Mutating a minibinder against acyl carrier protein

Target, bacterial acyl carrier protein: MSDTAEKVKKIVVEHLGVEESKVTPEASFIDDLGADSLDTVELVMAFEEAFGVEIPDDAAEKITTVKDAIDYIEAQKAA

Starting minibinder: PSEEEREEIIEKLTDPIAFIILLKLFRILREYIRRYMGGVSESEEREIILAVLYSVYDEDRDIVKDIVKRIIGEAQ

Predicted structure:
Amino acid sequence: MSDTAEKVKKIVVEHLGVEESKVTPEASFIDDLGADSLDTVELVMAFEEAFGVEIPDDAAEKITTVKDAIDYIEAQKAA
Amino acid sequence: PSEEEREEIIEKLTDPIAFIILLKLFRILREYIRRYMGGVSESEEREIILAVLYSVYDEDRDIVKDIVKRIIGEAQ
Repeated sequence: MSDTAEKVKKIVVEHLGVEESKVTPEASFIDDLGADSLDTVELVMAFEEAFGVEIPDDAAEKITTVKDAIDYIEAQKAA
Repeated sequence: PSEEEREEIIEKLTDPIAFIILLKLFRILREYIRRYMGGVSESEEREIILAVLYSVYDEDRDIVKDIVKRIIGEAQ
């Protein structure tokens, strides 16, 4: 598990209050982890703060699974 | 679509649109805080933004839901 993936998982657990075992790369924030629209904004804010990245609206709309968040953040770090 | 299917569509459209509105509000608030409220830490900035977002969330969602219902009804 990458450092980014572990950090994303911890952020998701902290903000959504879900079991760590449920936070798999395939897990959908809304469908699988029970996030609503406000929870999703909180997660975007938390990811930006934790990784020092900017997640514009069109990118945030495409982040639906844990893997989507990890991939976006890793792409931003490589830039 | 049935009335149950229509209601489900309304709910599934409402949350993503409300999310976009909250994202835009978050950016406006962050810019305002950084520009006009010097000396605010990152954690204080986050607390202020979330407090505002929490205070408007129910109304924002209700407004979006009403708009979505109107759009879907007009498409019929």

All structures and changes in binding described here were computed predictions, and none was measured in an experiment.

1. The first candidate carried I20R, and predicted binding was about the same as for the template, the best design so far and at this point the starting one. In the binder's first helix, Ile20 had rested against target Glu61. Arg20 formed salt bridges with target Asp58 and Glu61, while binder Leu22 lost contact with target Leu38. The gain and loss may have offset each other, and Ile20 was kept.

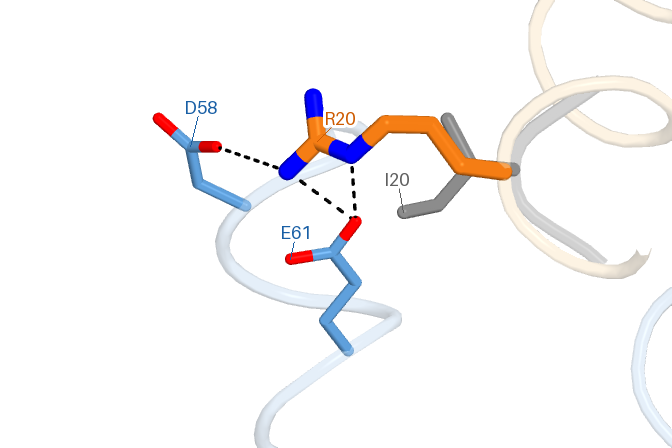
I20R, with the old side chain in gray, the new one in orange, and target Asp58 and Glu61 in blue. These views use one predicted model apiece and draw its polar contacts as dashes; some don't hold up in repeat predictions, and the text doesn't count them.

2. K24Q and I49V together were predicted to impair binding. In the template, Lys24 on the first helix paired with target Asp57, and Ile49 on the second lay against target Met45. The candidate could not be placed reliably on the target. Removing a positive charge or shortening a hydrophobic side chain could each have been responsible, and both mutations were dropped.

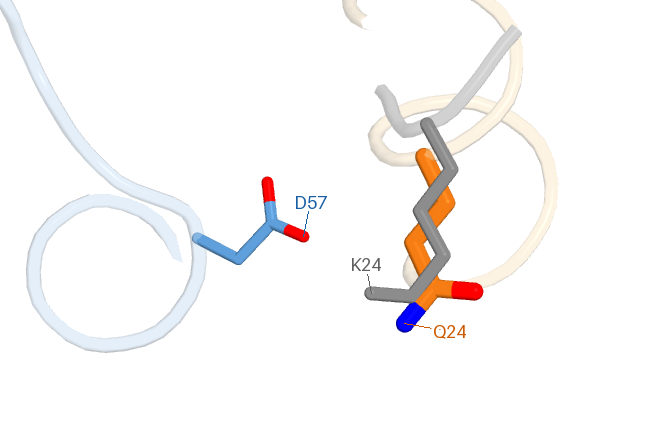
K24Q shown with target Asp57.

3. R46K, in the second helix, was predicted to be harmless but no help. Like the arginine, Lys46 leaned on target Met45 and made a salt bridge with target Glu49, suggesting that either long, positive side chain could serve here. Binder Leu23 lost its contact with target Val41 at no apparent cost. The template stayed as it was.

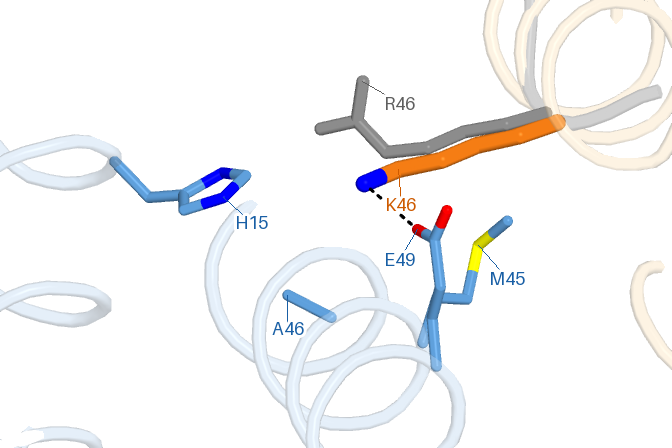
R46K with target His15, Met45, Ala46 and Glu49.

4. With F26W, L50F and L53H, predicted binding was weaker. Phe26 in the first helix had touched target Met45 and Glu48, while Leu50 and Leu53 in the second met target Glu42 and Leu38, respectively. No dependable complex emerged to show the new contacts. Larger rings may have crowded the interface, or histidine may have been too polar a partner for leucine. None of the mutations was retained.

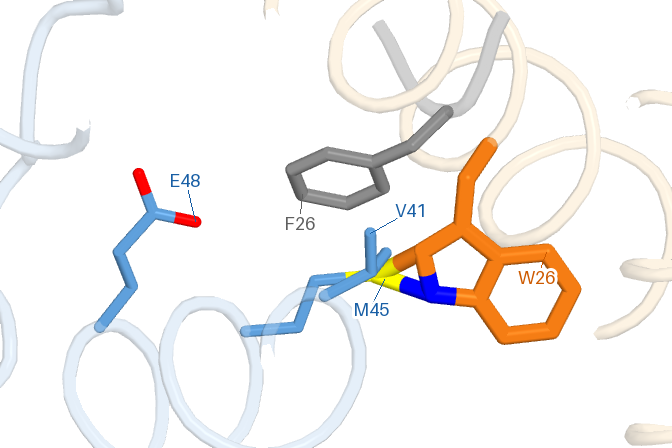
F26W beside target Val41, Met45 and Glu48.

5. The pair F19N and Y54V was expected to hurt binding. From the first helix, Phe19 had covered target Thr40, Val41, Ala60 and Glu61, and from the second, Tyr54 had rested on target Leu38. The candidate's position on the target was uncertain. Replacing both aromatic rings with smaller side chains plausibly left hydrophobic surface uncovered, although their separate effects were unknown. The template was kept.

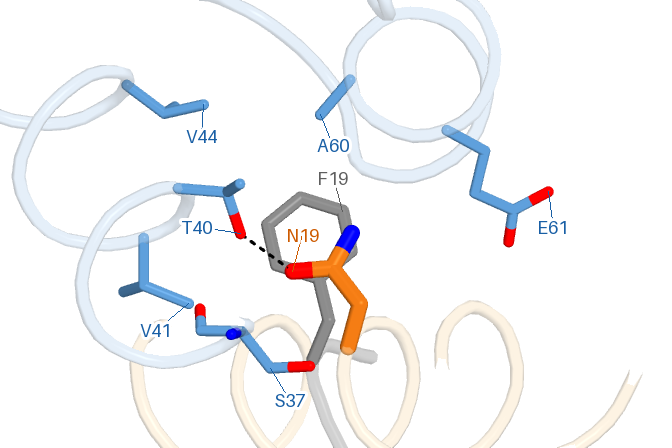
F19N with target residues including Thr40, Val41, Ala60 and Glu61.

6. F26R was predicted to improve binding. Phe26 had simply lain against target Met45 and Glu48. Arg26 kept the Met45 contact, formed a salt bridge with Glu48 and donated a hydrogen bond to the backbone of target Ile55. Arginine seemed to suit this border between nonpolar and acidic surface, since it offers both a hydrocarbon stem and a charged tip. Nearby, binder Arg27 gave up its own bond to Ile55, binder Leu23 and Lys24 gained contacts with target Glu61, and binder Arg34 paired with target Glu54. This candidate became the template.

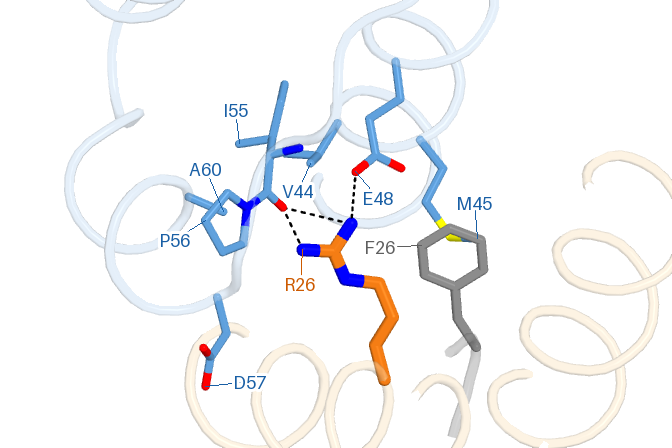
F26R among target residues including Met45, Glu48 and Ile55.

7. K12R, in the first helix, left predicted binding essentially unchanged. Lys12 had only grazed target Asp31, and Arg12 found no consistent partner, while binder Ile20 slipped away from target Glu61. Position 12 appeared too peripheral for the choice of positive residue to matter, and lysine stayed.

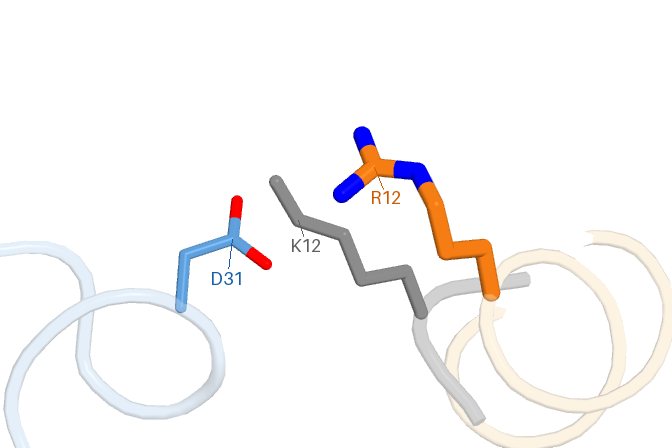
K12R shown with target Asp31.

8. The candidate with D15A and F19I, both in the first helix, was predicted to bind about as well as the template. Asp15 had sat against target Ile30 and Asp36, whereas Ala15 only brushed target Ile30 and Ser37. Phe19, which in this template met target Ser37, Thr40 and Val41, gave way to an isoleucine touching Ile30, Ser37 and Thr40. Binder Leu22 lost target Leu38. Another hydrophobic residue thus seemed acceptable at position 19, at least alongside Ala15, but neither mutation was carried forward.

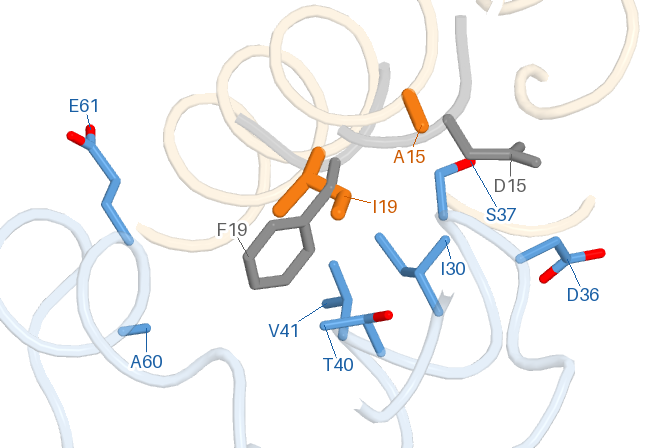
F19I and D15A with target residues including Ile30, Asp36, Ser37, Thr40 and Val41.

9. Combining L23R, R27K and R34E in the first helix made predicted binding much weaker. Leu23 had nestled among target Val41, Asp57, Ala60 and Glu61, and Arg27 and Arg34 had formed salt bridges with target Asp57 and Glu54, respectively. With no trustworthy arrangement for the candidate, the cause could only be inferred. Arg23 would bring a charge into a partly hydrophobic site, and Glu34 would face an acid with another acid. The set was discarded.

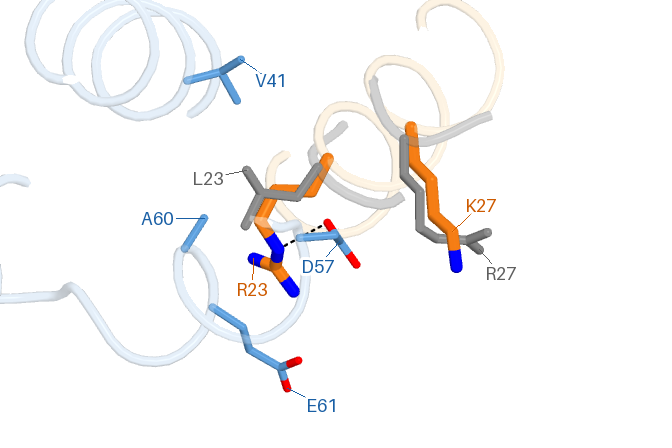
L23R and R27K with target Val41, Asp57, Ala60 and Glu61.

10. D15I, I20P and Y57H were jointly predicted to be harmful. Ile15 kept the aspartate's contact with target Ile30, lost Asp36 and made a backbone hydrogen bond to target Ser37. Pro20 still touched target Glu61. In the second helix, His57 held on to target Leu38 but lacked the tyrosine's packing and hydrogen bond with Asp36. Elsewhere, binder Leu53 gained target Leu38, while binder Phe19 and Leu22 lost target Ser37 and Val41, respectively. Proline may have disturbed the first helix, though its effect was not isolated. The template was unchanged.

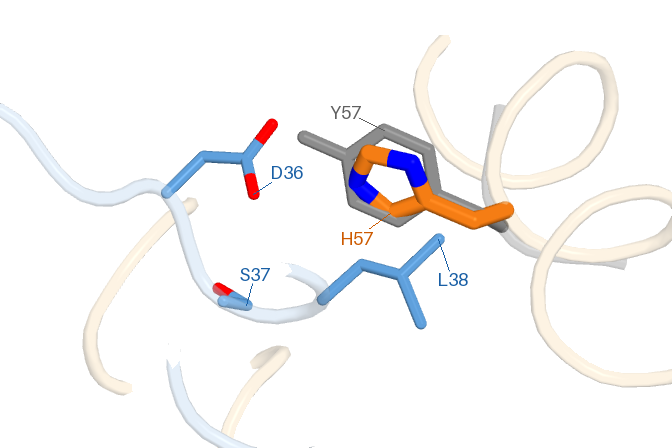
Y57H beside target Asp36, Ser37 and Leu38.

11. R26A was predicted to impair binding. Ala26 scarcely reached target Val41 and Met45 and could not reproduce the arginine's bonds to target Glu48 and the Ile55 backbone. Binder Arg27 took over those partners and binder Lys24 settled against target Asp57, but binder Phe19 and Leu22 lost target Ser37, and Leu22 also lost target Leu38. A neighboring arginine apparently could not make up for a long side chain at position 26, so Arg26 stayed.

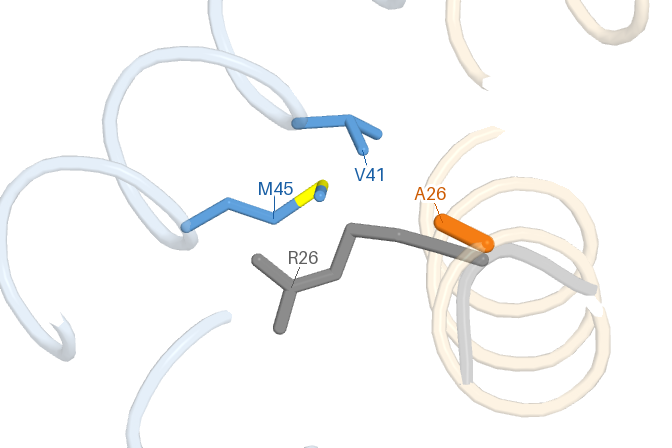
R26A with target Val41 and Met45, the old binder superimposed on the new pose.

12. The conservative mutation R30K was predicted to be neutral. Lys30, in the first helix, made the same salt bridges with target Glu48 and Glu54 as Arg30 had. Positive charge seemed to matter more here than the shape of the group carrying it. The template kept its arginine.

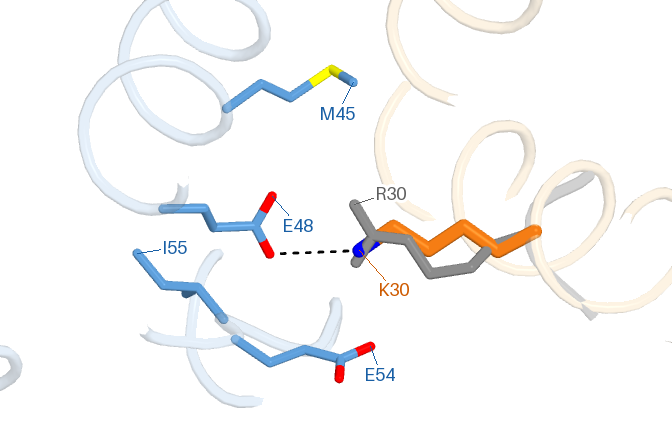
R30K with target Met45, Glu48, Glu54 and Ile55.

13. On its own, D15I was expected to help binding. Asp15 had touched target Ile30 and Asp36, and Ile15 lay against both as well as target Ser37. Isoleucine probably gave Ile30 a better hydrophobic partner while removing a negative charge beside Asp36. Alanine had also removed that charge in candidate 8 without benefit, hinting that bulk mattered, although F19I clouded the comparison. D15I entered the template.

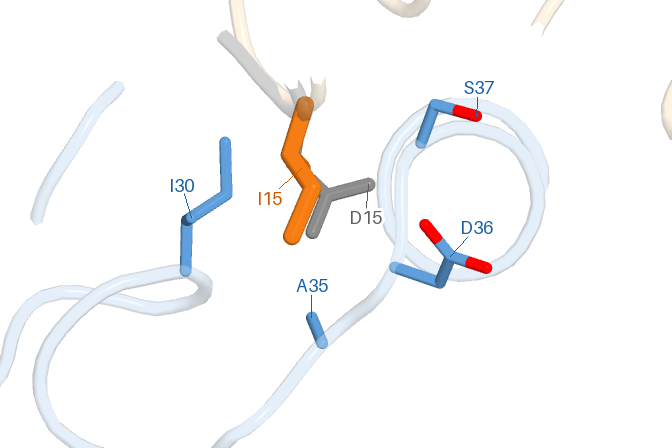
D15I with target Ile30, Ala35, Asp36 and Ser37.

14. Predicted binding was stronger with S43H, L50E and Y57H, all in the second helix. Ser43 had lacked a stable partner, whereas His43 formed a hydrogen bond with target Glu49. Glu50 rested on target Met45, as Leu50 had in the template, and His57 again kept target Leu38 while giving up Asp36. Binder Arg46 and Leu53 gained contacts with target Ala46 and Val41, respectively. The new hydrogen bond and added packing may have contributed, but no single mutation could be credited, and all were carried forward. With D15I and Y57H now both accepted, I20P became the likeliest culprit in candidate 10.

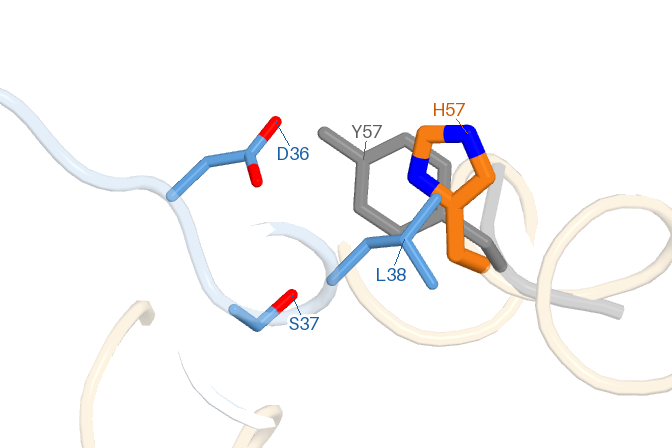
Y57H shown with target Asp36, Ser37 and Leu38.

15. R6V, E11F and Y54R were predicted to impair binding severely. Arg6 and Glu11, early in the first helix, had made no lasting contact with the target, and Tyr54 by now only skimmed target Leu38. The candidate had no reliable placement, and the old contacts did not explain so large a loss. It was set aside.

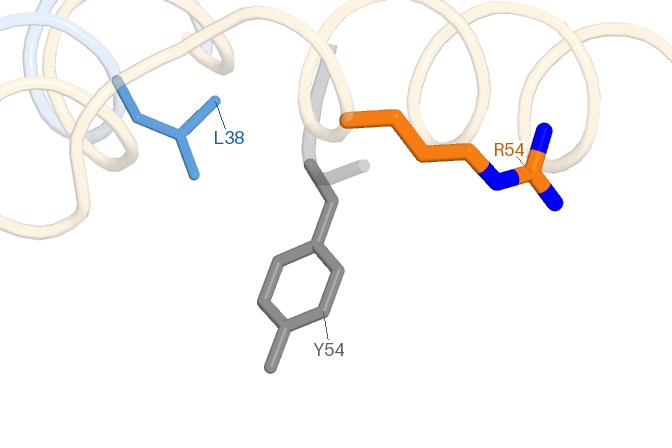
Y54R with target Leu38, the candidate superimposed on the template's pose.

16. The mutations K24N, R26N and R34N were expected to hurt binding greatly. Along the first helix, Lys24 had paired with target Asp57 and Glu61, Arg26 with target Glu48, and Arg34 with target Glu54. Arg26 had also engaged target Met45 and the Ile55 backbone. The new complex was too uncertain to interpret, but short, neutral asparagines cannot form salt bridges, so the result suggested that these positive residues mattered as a group. The template retained them.

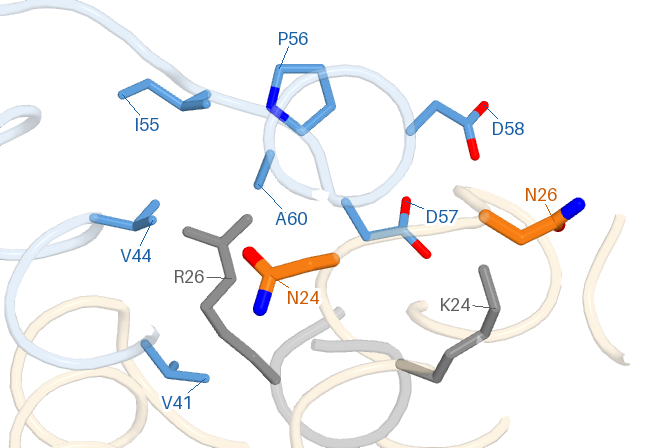
R26N and K24N superimposed on the template's pose, with target residues including Val41, Ile55 and Asp57.

17. Y54R together with D60I, both in the second helix, was predicted to be helpful. Where Tyr54 had hardly reached target Leu38, Arg54 lay against it and formed a salt bridge with target Glu42. Neither Asp60 nor Ile60 contacted the target consistently. The contacts pointed to Arg54, again an arginine spanning nonpolar and acidic surface, but losing the charge of Asp60 might also have helped against an acidic target. Both mutations joined the template. The loss in candidate 15 now seemed more likely to involve R6V or E11F than Y54R alone.

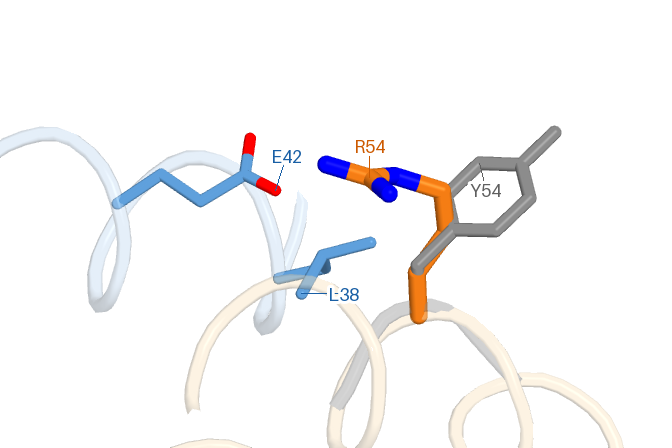
Y54R with target Leu38 and Glu42.

18. K12R, applied to the updated template, made no appreciable difference to predicted binding. Lys12 had no regular partner, while Arg12 this time formed a salt bridge with target Asp31. An ion pair at the rim of an interface competes with water, which may explain why it added little. The mutation was not kept.

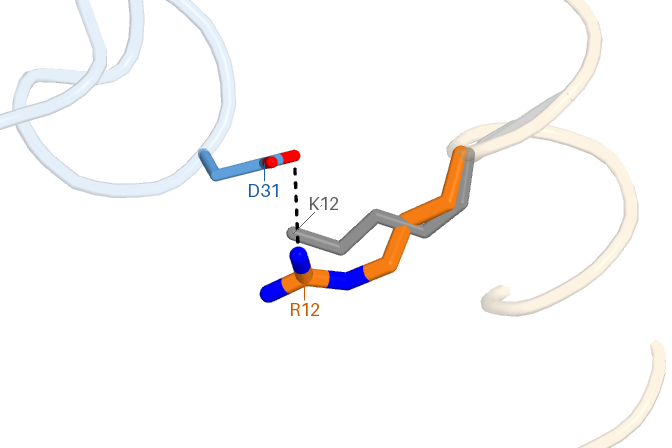
K12R beside target Asp31.

19. With R46W, predicted binding was weaker. Arg46 had lain across target Met45 and Ala46 and paired with target Glu49, but Trp46 kept only Met45. Other links disappeared too, between binder Arg30 and target Glu54, binder His43 and target Glu49, and binder Glu50 and target Met45. Since lysine had been tolerated here, the position appeared to favor a flexible, positive side chain over a bulky neutral ring. Arg46 was retained.

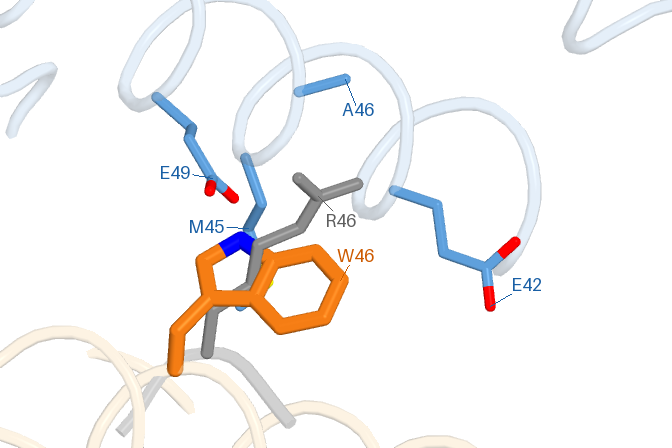
R46W with target Glu42, Met45, Ala46 and Glu49.

The best design overall was candidate 17, which differed from the start by D15I, F26R, S43H, L50E, Y54R, Y57H and D60I. Its interface was modelled with confidence, and its predicted binding was much stronger than that of the starting design.

Final sequence: PSEEEREEIIEKLTIPIAFIILLKLRRILREYIRRYMGGVSEHEEREIIEAVLRSVHDEIRDIVKDIVKRIIGEAQ

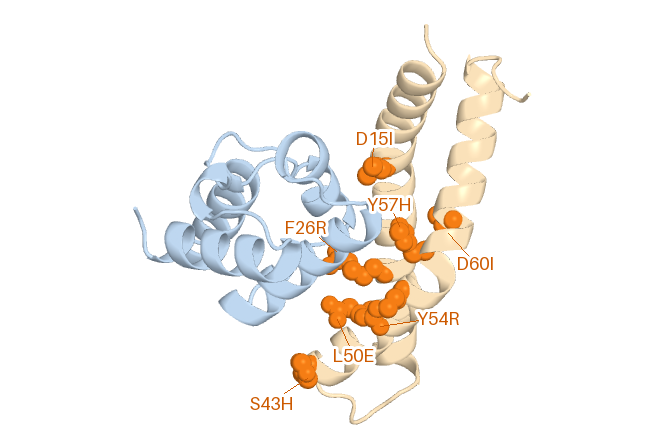
The whole final complex, with the target in pale blue, the binder in pale orange and the side chains that differ from the start as orange spheres.

The predictions favored a binder that covered the target's hydrophobic patch and met the surrounding acids with positive charges. On the first helix, nonpolar Phe19, Leu22 and Leu23 gathered around target Val41, and Ile15, helpful on its own, reached target Ile30. On the second, Ile49, Leu53 and His57 met target Met45, Val41 and Leu38, respectively.

Where nonpolar and acidic surface adjoined, long positive side chains were preferred. The clearest case was binder Arg26, which engaged target Met45, Glu48 and the Ile55 backbone. Binder Arg46 similarly spanned target Met45 and Glu49, and binder Arg54 spanned target Leu38 and Glu42. Binder Lys24, Arg27, Arg30 and Arg34 faced the acidic stretch of target Glu48, Glu54, Asp57 and Glu61, and lysine served about as well as arginine at positions 30 and 46. The support for binder Arg54, and for the hydrogen bond from binder His43 to target Glu49, came only from combined mutations.

The predictions disfavored cutting binder position 26 down to alanine and placing tryptophan at 46. Less directly, the combined mutations argued against neutralizing or reversing the first helix's positive charges, putting polar or charged residues at 19 or 23, and introducing proline at 20. Extra salt bridges from positions 12 and 20 brought no predicted gain, so where a positive charge sat seemed to matter more than simply adding ion pairs.